Biochemist: How does a nanobody grip a surface where charged side chains lie among greasy ones? Covering the hydrophobic groups can also strip water from the charges beside them.

Structural biologist: That is the problem on this OsmC family peroxiredoxin from Listeria, where the site spans β-strands, loops and part of a helix. All structures and changes in binding discussed here are computed predictions, unconfirmed by experiment.

Biochemist: The target sequence is: MTKPLKLVYTENGFDTGDLLIDDKMTAHTPADLMLMSIASCSAIVFRNILRKKRVDFTDLWVDATMERIPEEENRISAIHLHFKITGSHLDPHPLEKALKLTPKYCSMVRSVKKSIIVDESLEIMP

The starting nanobody is: QVQLQESGGGLVQAGGSLRLSCAASGSLGDDNTVGWYRQAPGKQREFVAISQDDLSNYAGSVKGRFTISRDNAKNTVYLQMNSLEPEDTAVYYCNVLRRFTRYWGQGTQVTVSA

Modelled complex:
């Protein structure tokens, strides 16, 4: 059972208490929230799979970008998730296997799979 | 490492057709992302078409005229361009995401004369 969400519009946008949402530079846009939702879901899944495989990494982060179609009211057509990972002795093969599984277990990616192409790339950082 | 080589560009009159090809030096799969982008003089590189599995998305300016496809047996990505307009003049770049690495081709020039 999910808790209902209440959004109240103010002079400063929709204020959820923890986030400010509007089309202004000083707030998160709805597109930003969608990107954050998809990227964070994927990153959490990837991290959990790596932990299950006992991959010893130091840091993991994701840079996310999106493609839009202005003629379709700026609909998101693609999201590119670029994962970066650090560790003292990382083997690409277990990382790639874990990342291949990630979209299969990411509920947010699965929720948009028929309309938005979401892809994942990987970079091992020094 | 994958190398991408575009071909099929050239000079064509408005209303004409071209088929761009992008040969990959490694295998493609349906779950790999393939795409086409373009850059006109003085403009930023822009999205044209992208495909993964059974889903394809197109820039609005080309939808209905351009078709992205692939032949995994030949490791080749295609862009069929019909009803070309002078505004389609640009360098066209192939993009492939394979084994979690994104590769770009060097581009092929398409010029559409009025």
């Amino acid at each position: 059972m999910t808790k209902p969400l209440k959004l109240v519009y103010t002079e400063n946008g929709f204020d959820t208490g923890d986030l400010l949402i509007d089309d202004k530079m000083t707030a998160h846009t709805p597109a930003d929230l969608m990107l954050m939702s998809i990227a964070s879901c994927s990153a959490i899944v990837f991290r959990n799979i790596l932990r299950k495989k006992r991959v010893d990494f130091t840091d993991l982060w994701v840079d996310a970008t999106m493609e839009r179609i202005p003629e379709e009211e700026n609909r998101i057509s693609a999201i590119h998730l670029h994962f970066k990972i650090t560790g003292s002795h990382l083997d690409p093969h277990p990382l790639e296997k874990a990342l291949k599984l990630t979209p299969k277990y990411c509920s947010m990616v699965r929720s948009v799979k028929k309309s938005i192409i979401v892809d994942e790339s990987l970079e091992i950082m020094p | 490492q994958v190398q991408l080589q575009e071909s099929g560009g050239g000079l064509v009159q408005a209303g004409g057709s071209l088929r761009l090809s992008c040969a990959a030096s490694g295998s493609l799969g349906d779950d790999n992302t393939v795409g086409w982008y373009r850059q006109a003089p003085g403009k930023q590189r822009e999205f044209v078409a992208i495909s993964q599995d059974d889903l394809s998305n197109y820039a609005g300016s080309v939808k209905g005229r351009f078709t992205i496809s692939r032949d995994n047996a030949k490791n080749t990505v295609y862009l069929q361009m019909n009803s070309l307009e002078p505004e389609d003049t640009a360098v066209y770049y192939c993009n492939v995401l394979r084994r979690f690495t994104r590769y770009w081709g060097q581009g092929t020039q398409v010029t559409v004369s009025a």

Numbering runs sequentially along each chain, without an antibody scheme. Mutations are always in the nanobody, and each variant is built on and compared with the baseline, the best design so far. What happens with p.Asp53Ser/p.Leu55Phe/p.Tyr58Glu/p.Leu97Phe?

Structural biologist: It ranks far lower, with no reliable binding pose. In the baseline, Leu55 of CDR2 lies along target residues Lys114 to Ile117, and Leu97 of CDR3 along Asp119 to Ser121, while positions 53 and 58 hardly engage. Bulkier rings may fit poorly, but no mutation can be singled out.

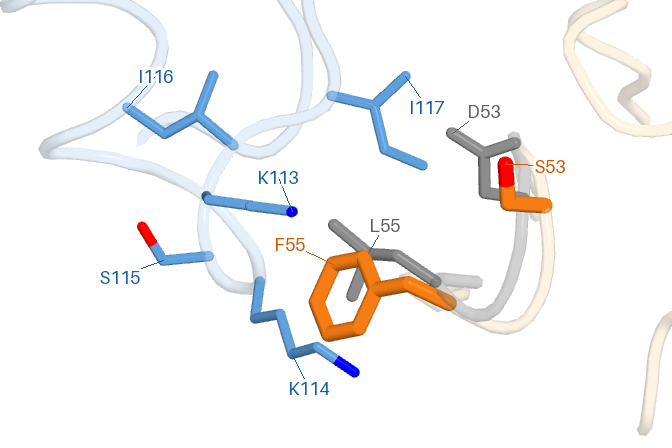
The p.Leu55Phe/p.Asp53Ser sites near target Lys113 to Ile117, with old side chains gray, new ones orange and target residues blue. These views use one predicted model apiece and draw its polar contacts as dashes; the text goes by what most predictions agree on, which may be fewer bonds.

Biochemist: And p.Ile50Leu/p.Ser51Leu/p.Gln52Phe/p.Phe100Asp?

Structural biologist: This is predicted to destabilize the complex severely, leaving the pose uncertain. Ile50 and Gln52 originally cover target Ile117, with Gln52 hydrogen-bonding to the Val118 backbone. Phe100 rests against the target helix at Glu96, Leu99 and Lys100. Losing that ring and a polar CDR2 side chain could both matter.

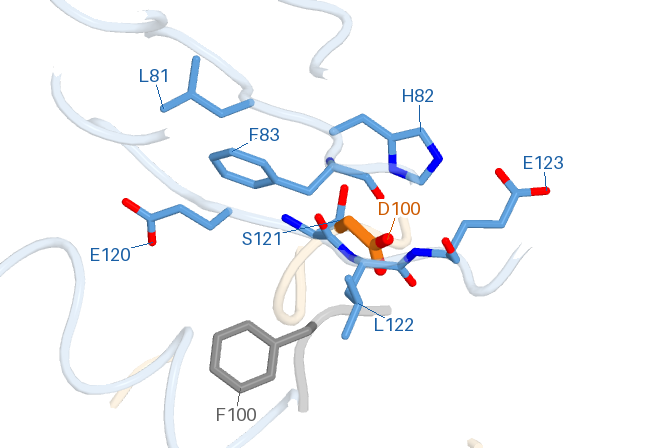
The p.Phe100Asp site, overlaid on the baseline pose, near target Leu81 to Phe83 and Glu120 to Glu123.

Biochemist: What about p.Arg102Gln alone?

Structural biologist: It ranks lower. Arg102 in CDR3 forms a salt bridge with target Asp119 and both packs against and hydrogen-bonds to His80. The shorter, neutral glutamine only grazes Asp119, and the nanobody's Thr33 also loses its hydrogen bond to that aspartate. Charge and reach probably both count here.

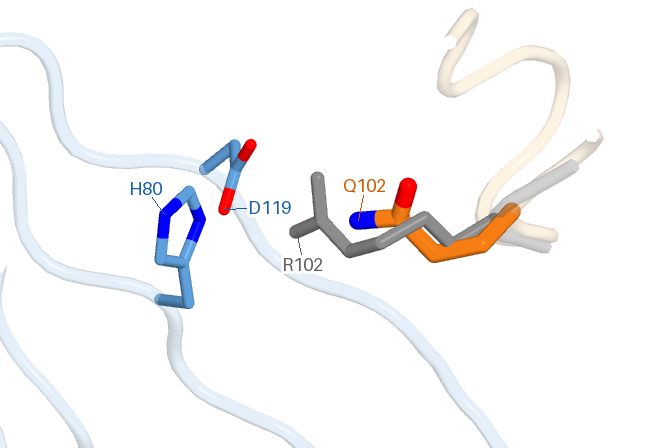
The p.Arg102Gln mutation beside target His80 and Asp119.

Biochemist: How does p.Asp31His/p.Leu97Ile/p.Phe100Trp/p.Arg102Tyr fare?

Structural biologist: Its rank falls sharply, and no convincing complex emerges. Asp31 in CDR1 is peripheral, but the other mutations rework the CDR3 face lying against target Asp119 to Ser121. Removing the Arg102 salt bridge is a plausible contributor, and tryptophan might crowd the helix.

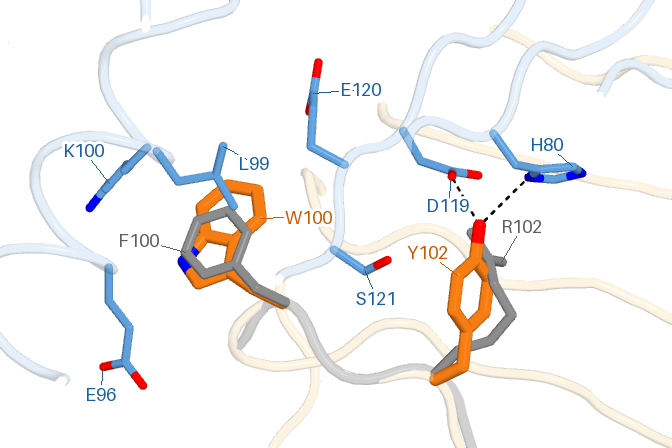
The p.Phe100Trp/p.Arg102Tyr sites with target His80, Glu96, Leu99, Lys100 and Asp119 to Ser121.

Biochemist: Take p.Asp31Gly/p.Asp53Glu/p.Leu55Phe/p.Leu97Gln.

Structural biologist: That one ranks lower. Phe55 keeps most of leucine's partners but loses target Ile116. Gln97 still touches Asp119 and hydrogen-bonds to the Glu120 backbone, while giving up Ser121. Gly31 and Glu53 offer little contact. The new hydrogen bond may not repay the lost packing.

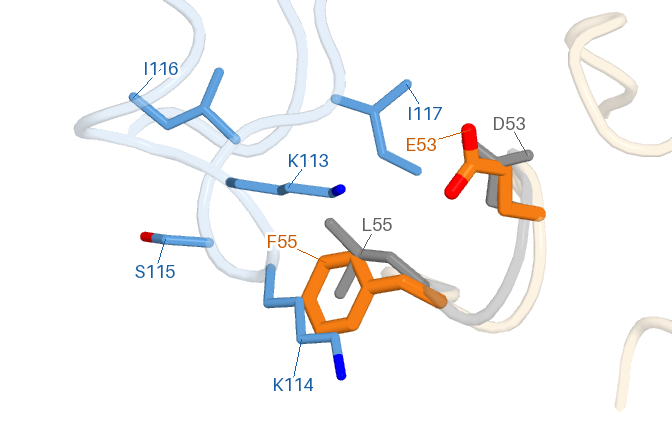
The p.Leu55Phe/p.Asp53Glu sites alongside target Lys113 to Ile117.

Biochemist: What does p.Asn57Val do?

Structural biologist: It is predicted to stabilize the complex, and becomes the baseline. Asn57 in CDR2 hydrogen-bonds to target Arg75 and the backbones of Ser77 and Ser115. Valine gives up those bonds, stays against Ser77 and adds packing on Ile117. Nearby contacts shift too, with framework Phe47 reaching target Ile69. Exposed hydrogen bonds compete with water, so covering a hydrophobic side chain may be worth more.

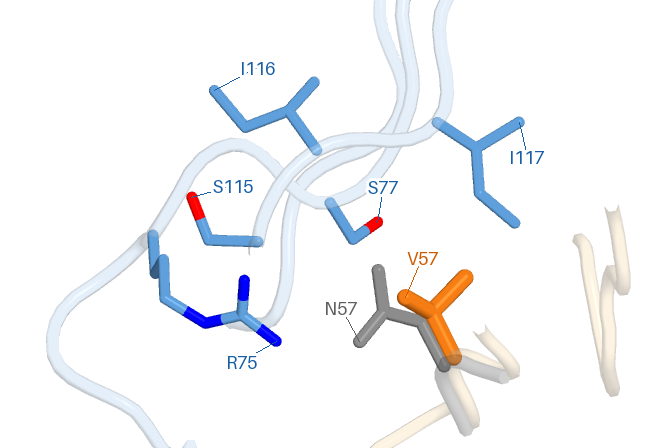
The p.Asn57Val mutation among target Arg75, Ser77 and Ser115 to Ile117.

Biochemist: With Val57 in place, what of p.Thr33Leu/p.Leu55Ile/p.Val57Arg/p.Arg99Ala?

Structural biologist: It ranks far below the baseline and has no trustworthy pose. Alanine cannot keep Arg99's salt bridge to target Glu96, and Arg57 would bring positive charge near target Arg75. Thr33's contact with Asp119 and Leu55's packing could also suffer, so the cause is unresolved.

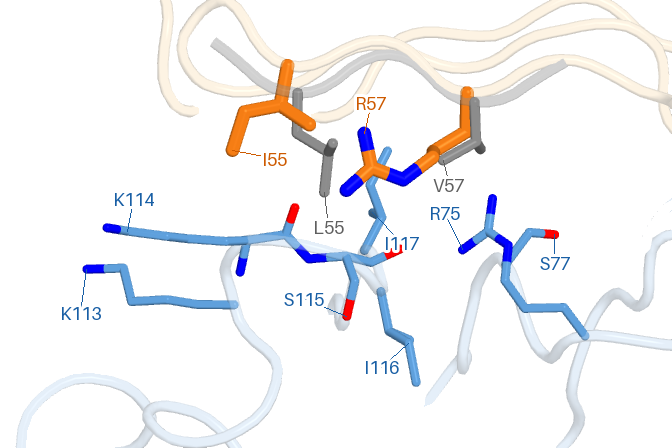
The p.Val57Arg/p.Leu55Ile sites, overlaid on the baseline pose, near target Arg75, Ser77 and Lys113 to Ile117.

Biochemist: And p.Ser51Arg/p.Leu55Thr/p.Val57Phe?

Structural biologist: The prediction is a less stable complex. Phe57 spreads beyond valine's footprint to target Arg75, Ser115 and Ile116, but Thr55 retains only Ile117, and the nanobody's Phe47 leaves Ile69. Arg51, like the serine, just brushes Ile117. A broader contact at one position need not improve the whole fit.

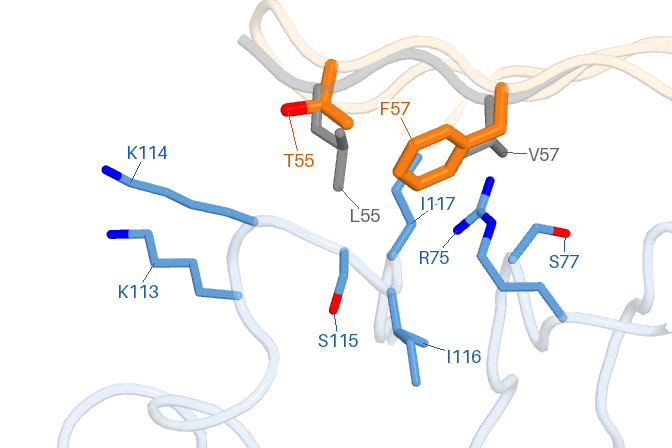
The p.Val57Phe/p.Leu55Thr sites facing target Arg75, Ser77 and Lys113 to Ile117.

Biochemist: Where does p.Thr33Tyr/p.Arg98Ile/p.Phe100Tyr land?

Structural biologist: It ranks higher, and all three mutations are carried forward. Tyr33 in CDR1 covers target His80 as well as Asp119. Tyr100 preserves the helix packing and the main-chain hydrogen bond with target Leu122, and adds a bond to the Lys100 backbone. Position 98 has no stable contact either way. The tyrosines are plausible contributors, though neither is isolated, and the gain comes despite Leu97 losing some packing and Arg102 its His80 hydrogen bond.

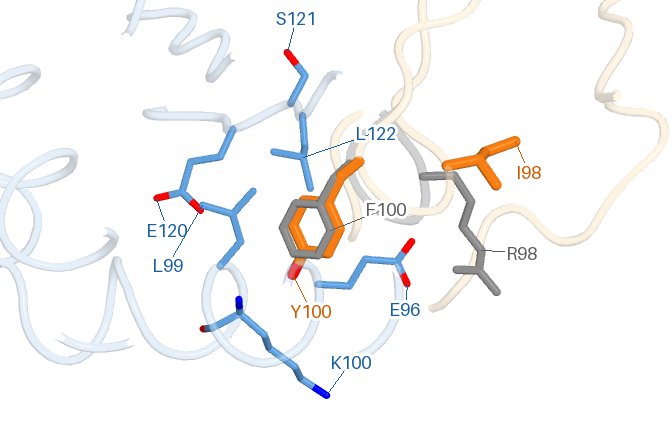
The p.Phe100Tyr/p.Arg98Ile sites with target Glu96, Leu99, Lys100 and Glu120 to Leu122.

Biochemist: What about p.Leu97Ile by itself?

Structural biologist: The ranking is essentially unchanged, so leucine stays. Both isomers rest on target Asp119. Small gains appear elsewhere, including Arg102's hydrogen bond to His80, without a clear net benefit. Either branching pattern seems acceptable.

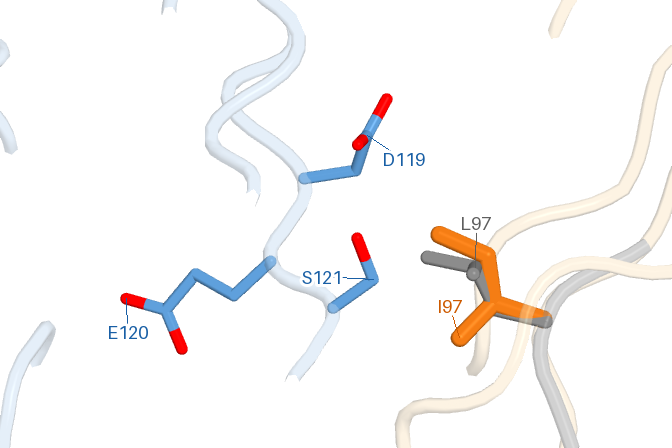
The p.Leu97Ile mutation next to target Asp119 to Ser121.

Biochemist: Then p.Arg102Phe?

Structural biologist: It is predicted to destabilize the complex. The ring lies against target Asp119 and Ser121, while the nanobody's Leu97 shifts from Asp119 to Ser121. Phenylalanine supplies bulk but no salt bridge. Together with the glutamine result, this suggests that the aspartate favors a positive partner here.

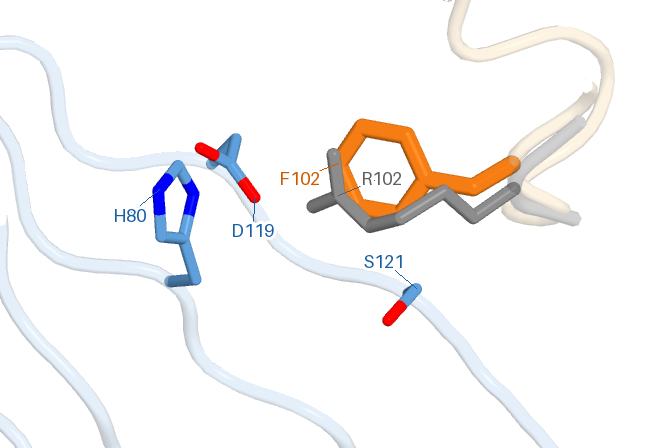
The p.Arg102Phe mutation near target His80, Asp119 and Ser121.

Biochemist: How about p.Tyr58Trp?

Structural biologist: It ranks about level and is not kept. Either ring at this CDR2 position only skims target Ile69, so extra bulk apparently finds little to cover. A salt bridge appears between nanobody Asp30 and target Lys100, without moving the rank.

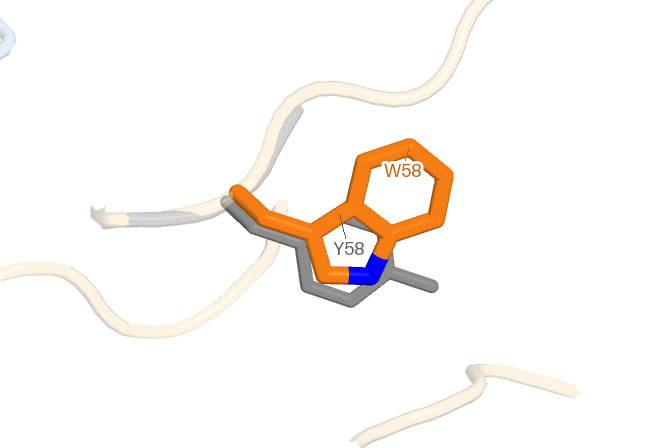
The p.Tyr58Trp mutation, with no target residue close enough to be drawn.

Biochemist: Consider p.Tyr33Arg/p.Ser51Leu/p.Leu55Tyr/p.Tyr100Asn.

Structural biologist: A large destabilization is predicted, with no dependable pose. The variant removes the rings covering target His80 and the helix, and enlarges CDR2 side chains near Ile117. Lost aromatic packing is a reasonable suspect, but there are no reliable new contacts to check it against.

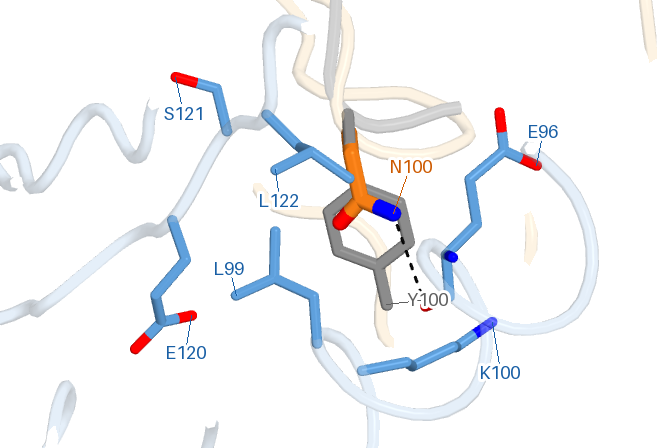
The p.Tyr100Asn site with target Glu96, Leu99, Lys100 and Glu120 to Leu122.

Biochemist: What happens with p.Leu55Gln?

Structural biologist: There is no appreciable change in rank, and Leu55 remains. Glutamine keeps target Lys114 and Ile117 while letting go of Ser115 and Ile116. A polar side chain of similar length seems tolerated, which cautions against blaming the earlier setbacks on lost contacts at position 55 alone.

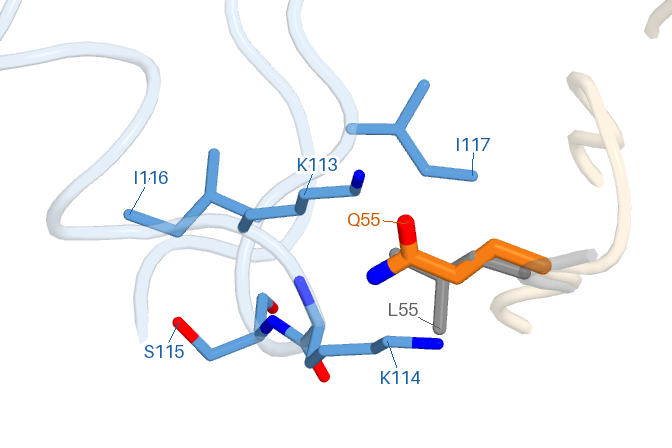
The p.Leu55Gln mutation along target Lys113 to Ile117.

Biochemist: And p.Ile50Leu/p.Gln52Lys/p.Ser56Thr/p.Leu97Ile?

Structural biologist: This ranks higher and becomes the baseline, with all four mutations. Lys52 keeps glutamine's hydrogen bond to the target Val118 backbone and extends its packing from Ile117 to Val118 and Asp119. Leu50 makes only glancing contacts where isoleucine packed on Ile117, Thr56 makes no steady ones, and Ile97 stays on Asp119. Arg102 also regains its hydrogen bond to His80. A positive charge near the aspartate may help, but lysine is not isolated and shows no salt bridge.

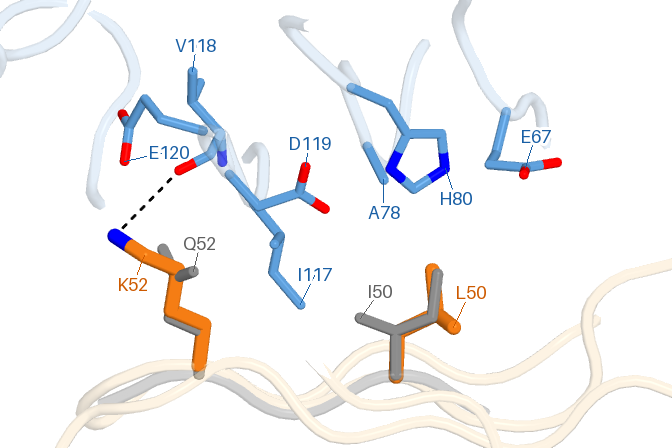
The p.Gln52Lys/p.Ile50Leu sites facing target Glu67, Ala78, His80 and Ile117 to Glu120.

Biochemist: What does p.Tyr58Arg do on that background?

Structural biologist: The rank holds about steady, and tyrosine is retained. Arginine, like both rings, scarcely reaches target Ile69. This position appears too peripheral for these differences to matter much.

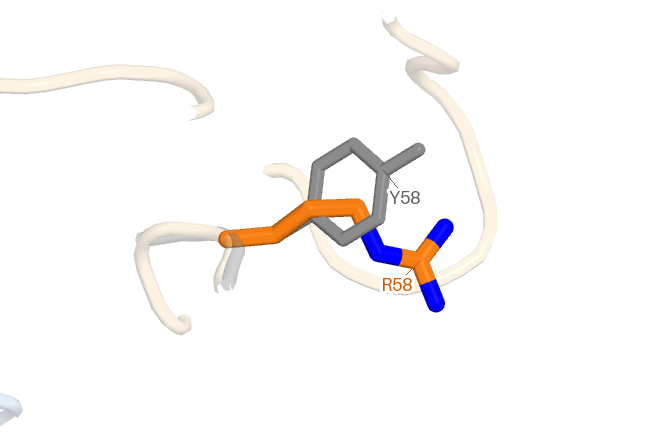
The p.Tyr58Arg mutation, with no target residue near enough to be shown.

Biochemist: And p.Tyr100Asp?

Structural biologist: It ranks lower. Aspartate keeps the main-chain bond with target Leu122 and still touches Glu96 and Leu99, but loses Lys100, Glu120 and Ser121. It also places negative charge near Glu96. The backbone pairing survives, so the cost probably comes from the missing tyrosine side chain, the added charge, or both.

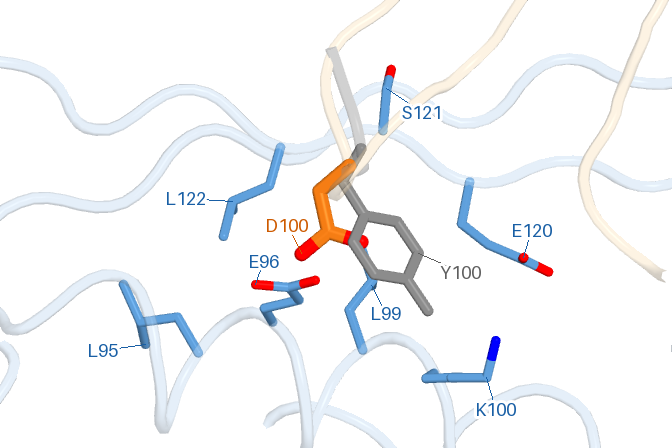
The p.Tyr100Asp mutation among target Leu95, Glu96, Leu99, Lys100 and Glu120 to Leu122.

Biochemist: How does p.Tyr33Val/p.Ile97Ser/p.Tyr100Val/p.Arg102Gly compare?

Structural biologist: It ranks far lower. Val33 trades target His80 for Ile117, Val100 loses Lys100, Glu120 and Ser121, and Gly102 abandons both His80 and the Asp119 salt bridge. Ser97 hydrogen-bonds to Asp119, but Lys52 loses its bond to the Val118 backbone. Shrinking so many side chains probably hollows out the interface.

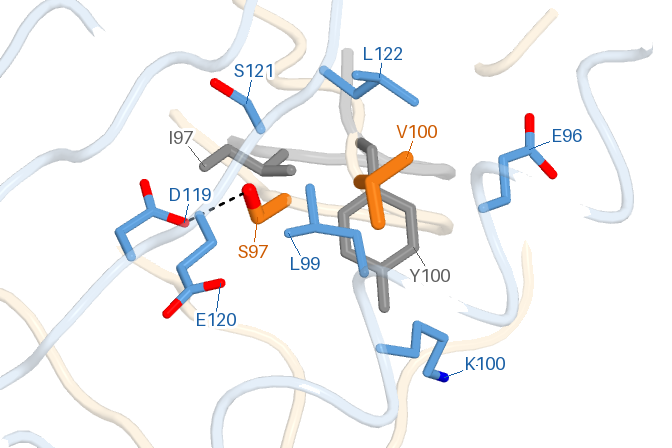
The p.Tyr100Val/p.Ile97Ser sites with target Glu96, Leu99, Lys100 and Asp119 to Leu122.

Biochemist: What about p.Leu50Ile/p.Val57Asn/p.Ile97Leu/p.Tyr100Val?

Structural biologist: The complex is predicted to be less stable. Ile50 and Leu97 gain packing, and Asn57 recovers its hydrogen bonds but leaves target Ile117. Val100 again covers less of the helix, and Lys52 loses its bond to the target backbone. This fits the earlier preference for valine at 57 and a ring at 100, without separating their effects.

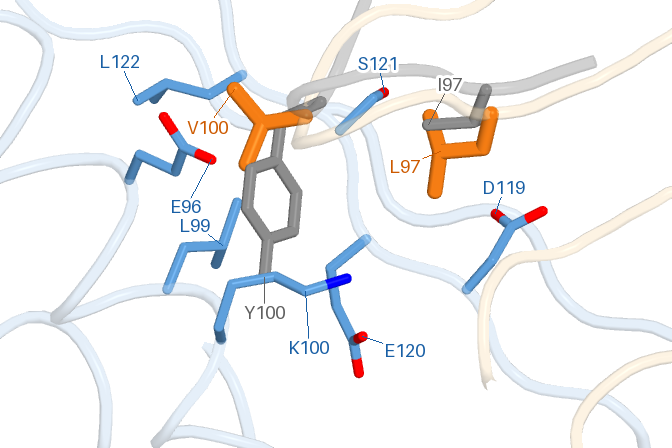
The p.Tyr100Val/p.Ile97Leu sites near target Glu96, Leu99, Lys100 and Asp119 to Leu122.

Biochemist: Which design comes out best overall?

Structural biologist: The one carrying p.Thr33Tyr/p.Ile50Leu/p.Gln52Lys/p.Ser56Thr/p.Asn57Val/p.Leu97Ile/p.Arg98Ile/p.Phe100Tyr. It ranks far above the starting nanobody, with a confidently predicted interface.

Its sequence is: QVQLQESGGGLVQAGGSLRLSCAASGSLGDDNYVGWYRQAPGKQREFVALSKDDLTVYAGSVKGRFTISRDNAKNTVYLQMNSLEPEDTAVYYCNVIIRYTRYWGQGTQVTVSA

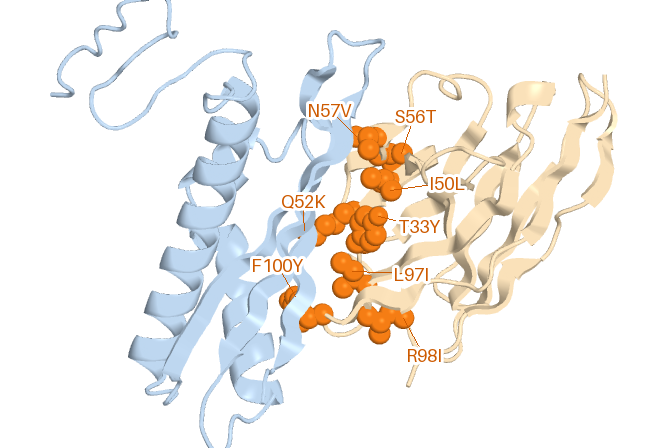
The whole final complex, with the target pale blue, the nanobody pale orange and side chains that differ from the start as orange spheres.

Biochemist: So what does this target want from a binder?

Structural biologist: The predictions favor covering the target strand from Ile117 to Leu122 and the neighboring helix. Single mutations give the firmest guidance: a compact hydrophobic valine at nanobody position 57 against Ile117, arginine at 102 to pair with Asp119, and tyrosine over aspartate at 100 against the helix. Tyr33 over His80 and Lys52 along the strand are favored only as parts of combinations.

The best model also keeps Arg99 paired with target Glu96, while framework Tyr37, Phe47 and Lys63 engage target Glu67, Ile69 and Glu72. Position 97 accepts leucine or isoleucine, 55 accepts leucine or glutamine, and 58 tolerates tryptophan or arginine. The predictions argue against neutralizing position 102, putting a small or acidic residue at 100, or stripping several central side chains together.